# Fitting a helical minibinder to a YdhG-like domain

How can a small protein cover a surface that is both greasy and positively charged? This site on a bacterial YdhG-like domain-containing protein mixes exposed aromatic and aliphatic side chains with lysines and an arginine. A binder must bury carbon without stranding charged groups away from water. All structures here are computed, and whether a change helps or harms binding is a prediction that no experiment has checked.

Target sequence: MGAGGMTKTETVATYIAGFPPKVQTLLKKVRSAVRKAAPKAEEGISYRIPSNKQSGIVAYFAGLKNHIGFFPPTRDPKLKKLAAKFAGPKGKLKFPFDLPIPYGLIAKLVKAQVKANQSRLAAKRKPKNSLINISIVDYK

Starting binder, 77 residues: QKIEDFFDLLRFFAMSDEEDQREMFEDIREEIREYLREEGEEDFRRRFERLLEESDESEAMREEMKEVFKKFLKGNQ

Predicted structure:
């Protein structure tokens, strides 16, 4: 514990280094799949959890007792079907260490989230057309 | 920035089962405590409740996020 309530800055690399070797390998592969799928995303640590952000959150992932937790899940109906077997009871995705991790699906989830984030931002930037045809004609 | 990251964290927790929530909380306990101390816990609680009500979250998600936030305040669930 740090005296005086100190907070340490971490990187994704130092976060991963704190795990057993087998888990480190899996986390590195998840990290790589995420970075390849969202190459413009800013990688970092949010509350000691690996994060990737591009116009909002693209991915959080964490090493847990027996699986990798992944957030957010997708709202895309087709991808939701593909991811269904990995969804936990409350919707976060869980990738067990002892089963093949679906790196291809992770890449699709990340790309879909980037697109969703960009669409949401674009919608906020499109005000209604304000072309008001005010024609004041004085006939008198 | 910090409040939006905090909301994302609460969503992540809210979508996690209880065992995962406990494990994740143990990893971030000190950061949460420091953040709440810096903000003033009671002042932050009022701001959080206001901002959550103003958010685009569904009613179900808001309730889950409130429950997670209560666990953060208790510090040991």

Each variant is built on the best design so far, called the template. Substitutions always refer to the binder.

## Helix 1 and the acidic side chains of helix 2

Arg11Tyr with Asp27Glu scores below the starting template. Tyr11 packs on target Phe71 as arginine did, and Glu27 retains the backbone-mediated hydrogen bond with target Arg48. The binder shifts and picks up contacts elsewhere, so the contacts offer no clear explanation.

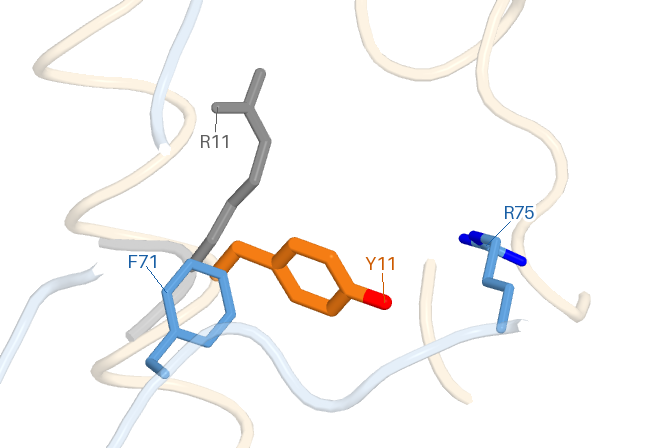
Arg11Tyr with target Phe71 and Arg75; close-ups show the old side chain in gray, the new in orange and target residues in blue. Throughout, dashed lines are the polar contacts of just the one model drawn; a bond that most other predictions lack is treated as absent in the text.

Glu19Ala, Asp20Ala, Glu34Asp and Tyr35Asn make the modelled interaction much weaker. Binder Asp20 had hydrogen-bonded to target His67 and formed salt bridges with target Lys92 and Lys94, which alanine cannot do. That loss is the likeliest cause, since the other replaced residues had little or no contact, although the binder also moves.

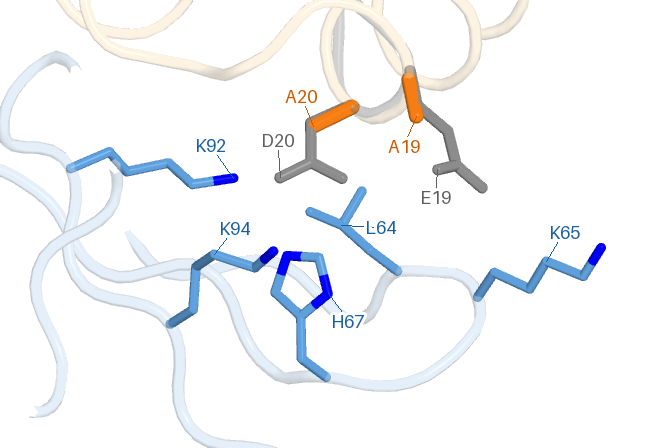
Asp20Ala and Glu19Ala with target Leu64, Lys65, His67, Lys92 and Lys94.

A variant carrying Asp5Asn, Met15Gln, Ser16Asn and Asp27Trp scores below the template. Asn5 reduces a salt bridge with target Lys53 to a hydrogen bond, and Gln15 loses touch with target Gly91. Asn16 gains a hydrogen bond to target Lys92, while Trp27 leaves target Arg48 for Ile49, Ala62 and Leu64. These gains may not repay the charge and packing lost in the shifted pose.

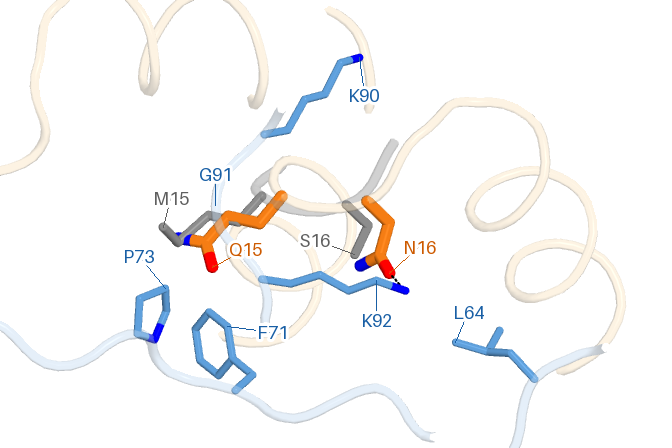
Met15Gln and Ser16Asn with target Phe71, Pro73, Gly91 and Lys92.

With Met15Trp and Glu34His, the modelled interaction gets weaker. Trp15 still covers target Phe71 and Pro73 but loses methionine's packing and backbone hydrogen bond with target Lys92. Position 34 makes no steady contact either way, so the rigid indole may be what displaces the binder.

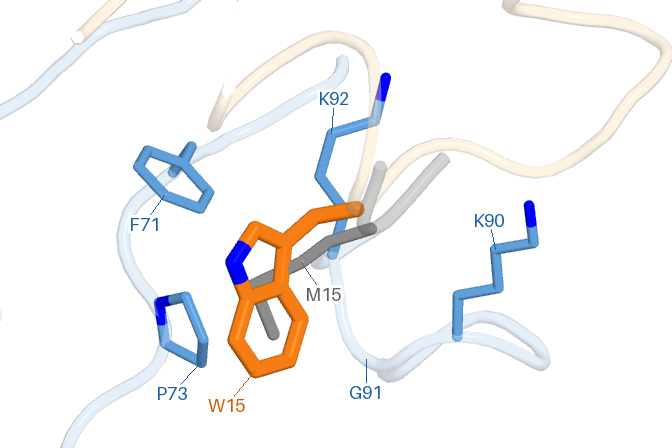
Met15Trp with target Phe71, Pro73, Lys90, Gly91 and Lys92.

Asp8Lys, Glu23Ser, Ile28Met and Glu34Val together score far below the template. No reliable binding arrangement emerges, so only the old contacts can guide us. Lysine would bring positive charge to target Ile57 and Tyr60, on an already basic surface, and serine may be too short to replace Glu23 against target Leu64 and Lys65.

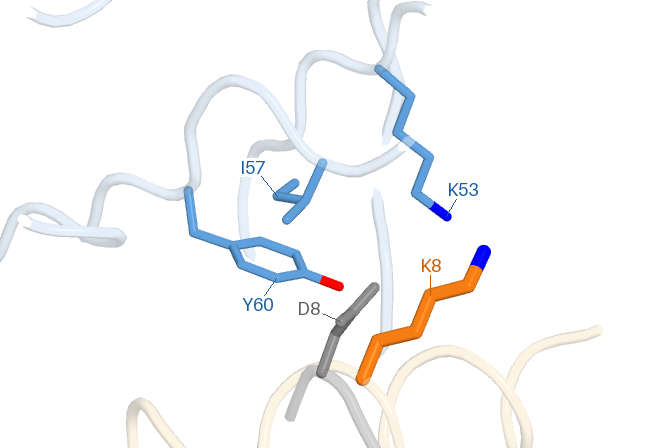
Asp8Lys laid onto the earlier design's pose, with target Lys53, Ile57 and Tyr60.

## The surface around target Tyr60 and Phe71

Asp8Ile, Leu9Ala, Met24Leu and Glu30Ala score above the template. Ile8 replaces a carboxylate against target Ile57 and Tyr60, plausibly making that patch cheaper to bury. Ala9 still meets target Tyr47, Leu24 packs on target Leu64 where methionine only grazed it, and Ala30 brushes target Arg48. As the binder resettles, its Phe12 reaches target Ala62 and Gly69, while some polar contacts disappear, including the backbone hydrogen bond of binder Met15. No substitution can be credited alone, and all four enter the new template.

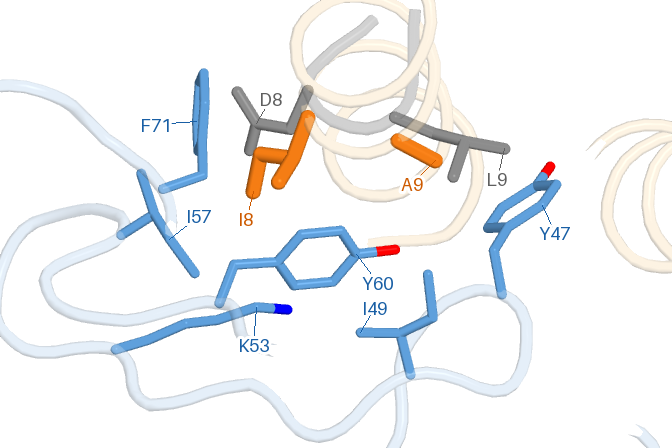
Asp8Ile and Leu9Ala with target Tyr47, Ile49, Ile57 and Tyr60.

Combining Phe12Trp, Met15Asp, Ile32Phe and Glu34Tyr greatly weakens the modelled interaction. Trp12 reaches target Phe61 and Phe70 but leaves Ile49. Asp15 hydrogen-bonds to the target backbone at Gly91 and Lys92, abandoning methionine's packing on target Phe71 and Pro73. Phe32 remains peripheral, Tyr34 finds target Met6, and binder Glu31 loses its salt bridge with target Arg48. The new contacts appear to be poor substitutes for the old.

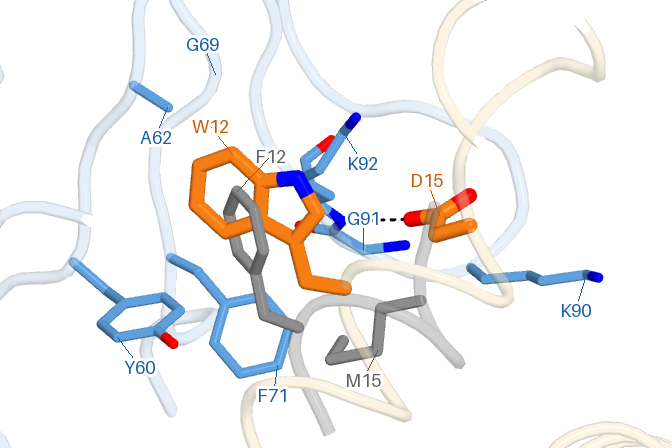
Phe12Trp and Met15Asp with target Tyr60, Ala62, Phe71, Gly91 and Lys92.

The variant with Ile8Thr, Ala9Asp, Glu31Asn and Glu34Ala scores far lower than the template. Its placement is too uncertain to read contacts from. Thr8 and Asp9 would put polar groups against target Ile57, Tyr60 and Tyr47, and neutral Asn31 cannot form a salt bridge with target Arg48. Any of these could contribute.

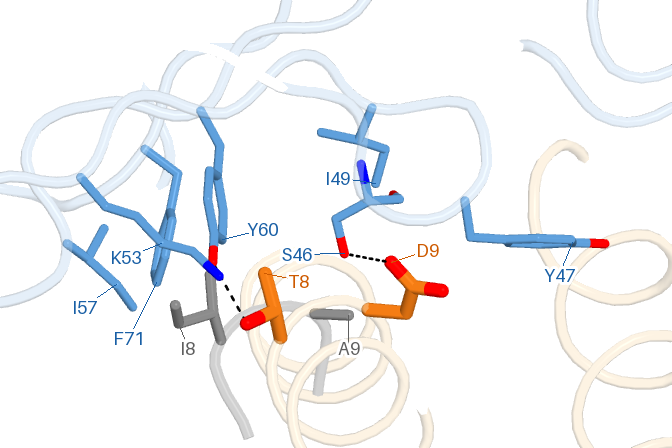
Ile8Thr and Ala9Asp with target Tyr47, Ile49, Ile57 and Tyr60.

For Arg11Lys and Ala14Val, the modelled interaction gets stronger. Lys11 lies on target Phe71 as arginine did, and Val14, like alanine, only skims target Lys90. Elsewhere, binder Ile32 regains its packing on target Tyr47. Such modest differences do not establish a cause. Both substitutions are carried into the template.

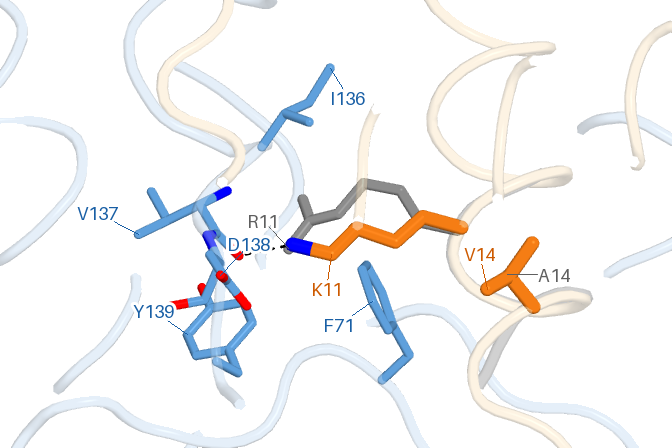
Arg11Lys and Ala14Val with target Phe71, Ile136 and Asp138.

## Contacts with target Tyr47 and Leu64

Gln1Val, Phe6Ile, Ala9Leu and Leu24Tyr score far below this template. The prediction gives no dependable pose. Ile6 removes an aromatic partner of target Tyr47, and Tyr24 may crowd target Leu64. Leucine at position 9 was accommodated in the starting binder, though it may suit the resettled interface less well.

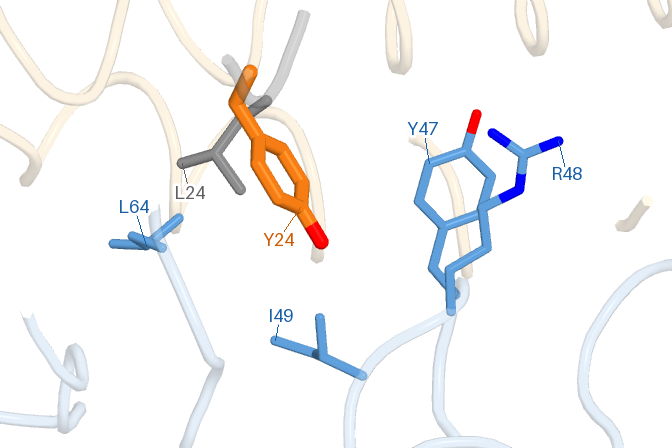
Leu24Tyr with target Tyr47, Arg48, Ile49 and Leu64.

Under Phe12Met and Glu23Ile, the modelled interaction becomes much weaker. Met12 keeps target Ile49, Tyr60 and Phe71 but misses Ala62, Gly69 and Lys92, suggesting that a flexible chain fills this space less well than a phenyl ring. Ile23 loses glutamate's packing and hydrogen bond with target Lys65. The binder shifts, and the start of helix 1 loses contacts with target Ser46 and Tyr47.

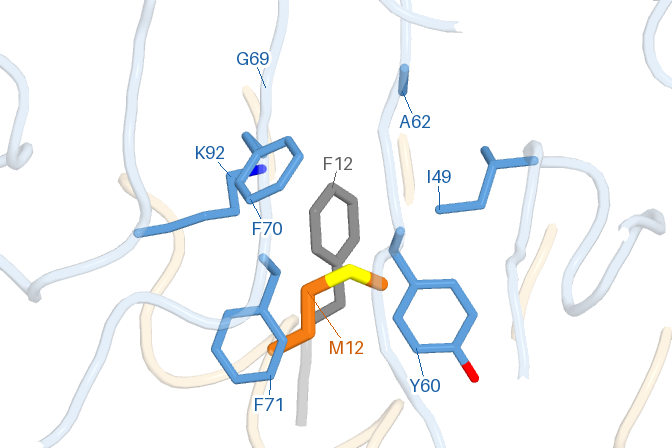
Phe12Met with target Ile49, Tyr60, Ala62, Gly69, Phe71 and Lys92.

Phe6Trp paired with Glu57Met scores well below the template, a large drop. Trp6 still packs on target Tyr47, and binder position 57 has no steady target contact before or after. The contacts leave this result unexplained.

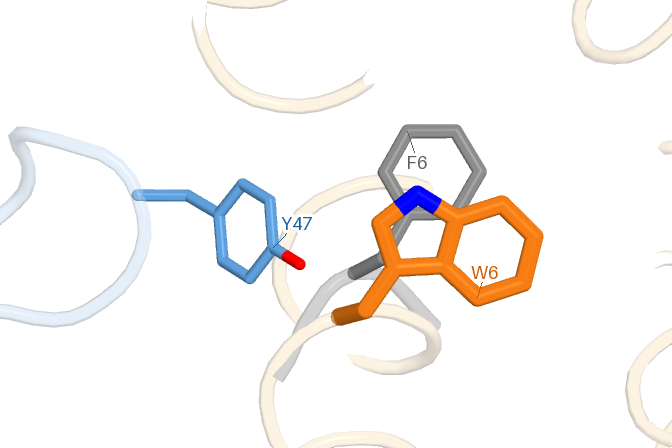
Phe6Trp with target Tyr47.

## Salt bridges and packing along both helices

Asp5Gln, Ile8Ala, Lys11Arg and Glu31Arg make the modelled interaction far weaker. Gln5 loses the salt bridge with target Lys53, and Arg31 loses the one with target Arg48 while reversing the charge. Ala8 no longer reaches target Phe71 as isoleucine did, though Arg11 still does. Poorer charge pairing and thinner packing probably both matter.

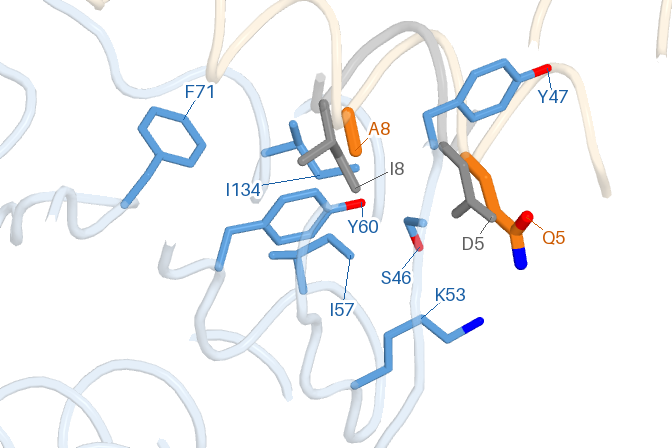
Asp5Gln and Ile8Ala with target Tyr47, Lys53, Ile57, Tyr60 and Phe71.

With Gln1Glu, Phe6Leu, Gln21Asn and Glu31Ala, the design scores far below the template. The model cannot place it convincingly. Binder positions 1 and 21 had little or no contact, so suspicion falls on the lost ring beside target Tyr47 and the lost carboxylate beside target Arg48.

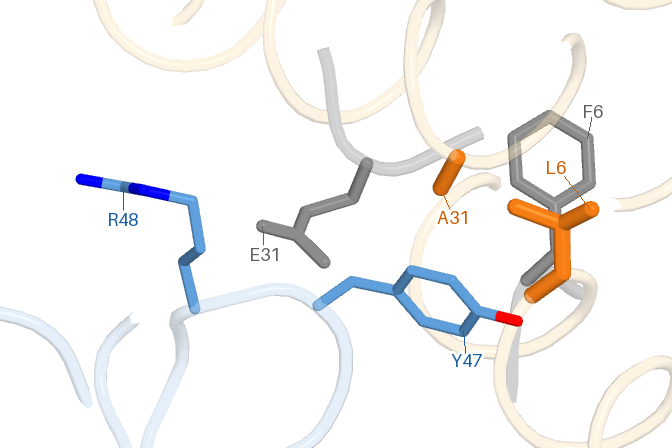
Glu31Ala and Phe6Leu with target Tyr47 and Arg48.

Gln1Ser, Phe6Leu, Ile8Gly and Glu23Ile weaken the modelled interaction. Ser1 makes no steady contact, but Leu6 packs on target Tyr47, so leucine alone does not prevent docking. Gly8, which has no side chain and tends to destabilize helices, hardly meets target Ile57 and Tyr60. Ile23 packs on target Leu64 and Lys65 but cannot supply glutamate's hydrogen bond. Either loss could account for the decline.

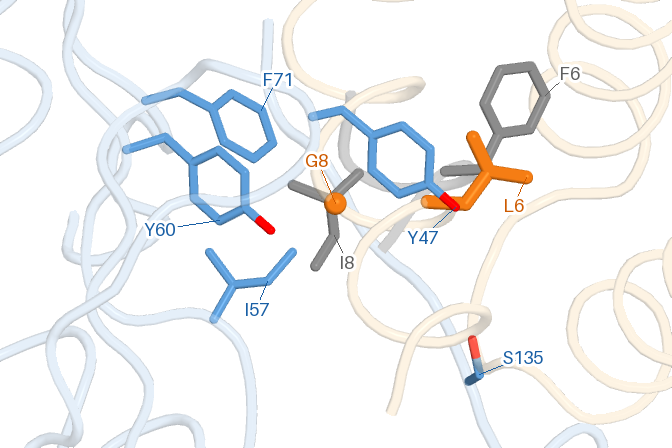
Ile8Gly and Phe6Leu with target Tyr47, Ile57, Tyr60 and Phe71.

Lys11Arg, Glu23Tyr, Glu57Arg and Ser58Asp score below the template. Arg11 adds a salt bridge with target Asp138, while binder positions 57 and 58 contribute little contact. Tyr23 keeps target Leu64 but gives up Lys65, including the hydrogen bond to its backbone, which may outweigh the new charge pair.

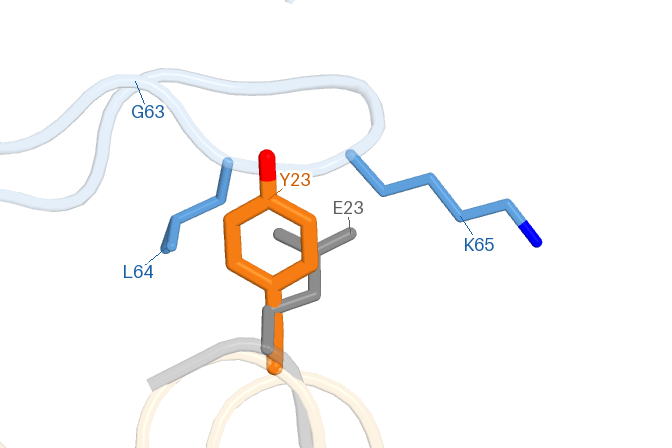
Glu23Tyr with target Gly63, Leu64 and Lys65.

## What the site asks of a binder

The best design carries Asp8Ile, Leu9Ala, Arg11Lys, Ala14Val, Met24Leu and Glu30Ala. It scores far above the starting binder, and its interface is predicted with confidence.

Final sequence: QKIEDFFIALKFFVMSDEEDQRELFEDIRAEIREYLREEGEEDFRRRFERLLEESDESEAMREEMKEVFKKFLKGNQ

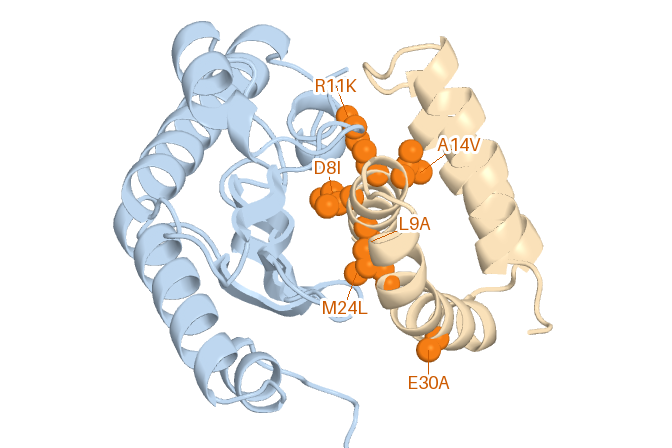
The final complex, with the target in pale blue, the binder in pale orange and side chains that differ from the start as orange spheres.

The predictions favor a hydrophobic center. Binder Phe12 spans target Ile49, Tyr60, Ala62, Gly69 and Phe71, flanked by branched Ile8 on target Ile57 and Tyr60 and flexible Met15 on target Phe71 and Pro73. Binder Phe6, a small Ala9 and Ile32 meet target Tyr47, while binder Leu24 covers target Leu64 and binder Lys11 lies along target Phe71.

Around that center, they favor acidic side chains: binder Asp5 for target Lys53, Asp20 for target His67 and Lys92, Glu23 for the backbone of target Lys65, and Glu31 for target Arg48.

They argue against removing those carboxylates, putting polar or tiny residues at binder position 8, or introducing tryptophan at binder positions 6, 12 or 15. Because every variant changes several residues at once, each preference remains an inference about the group in which it was tried.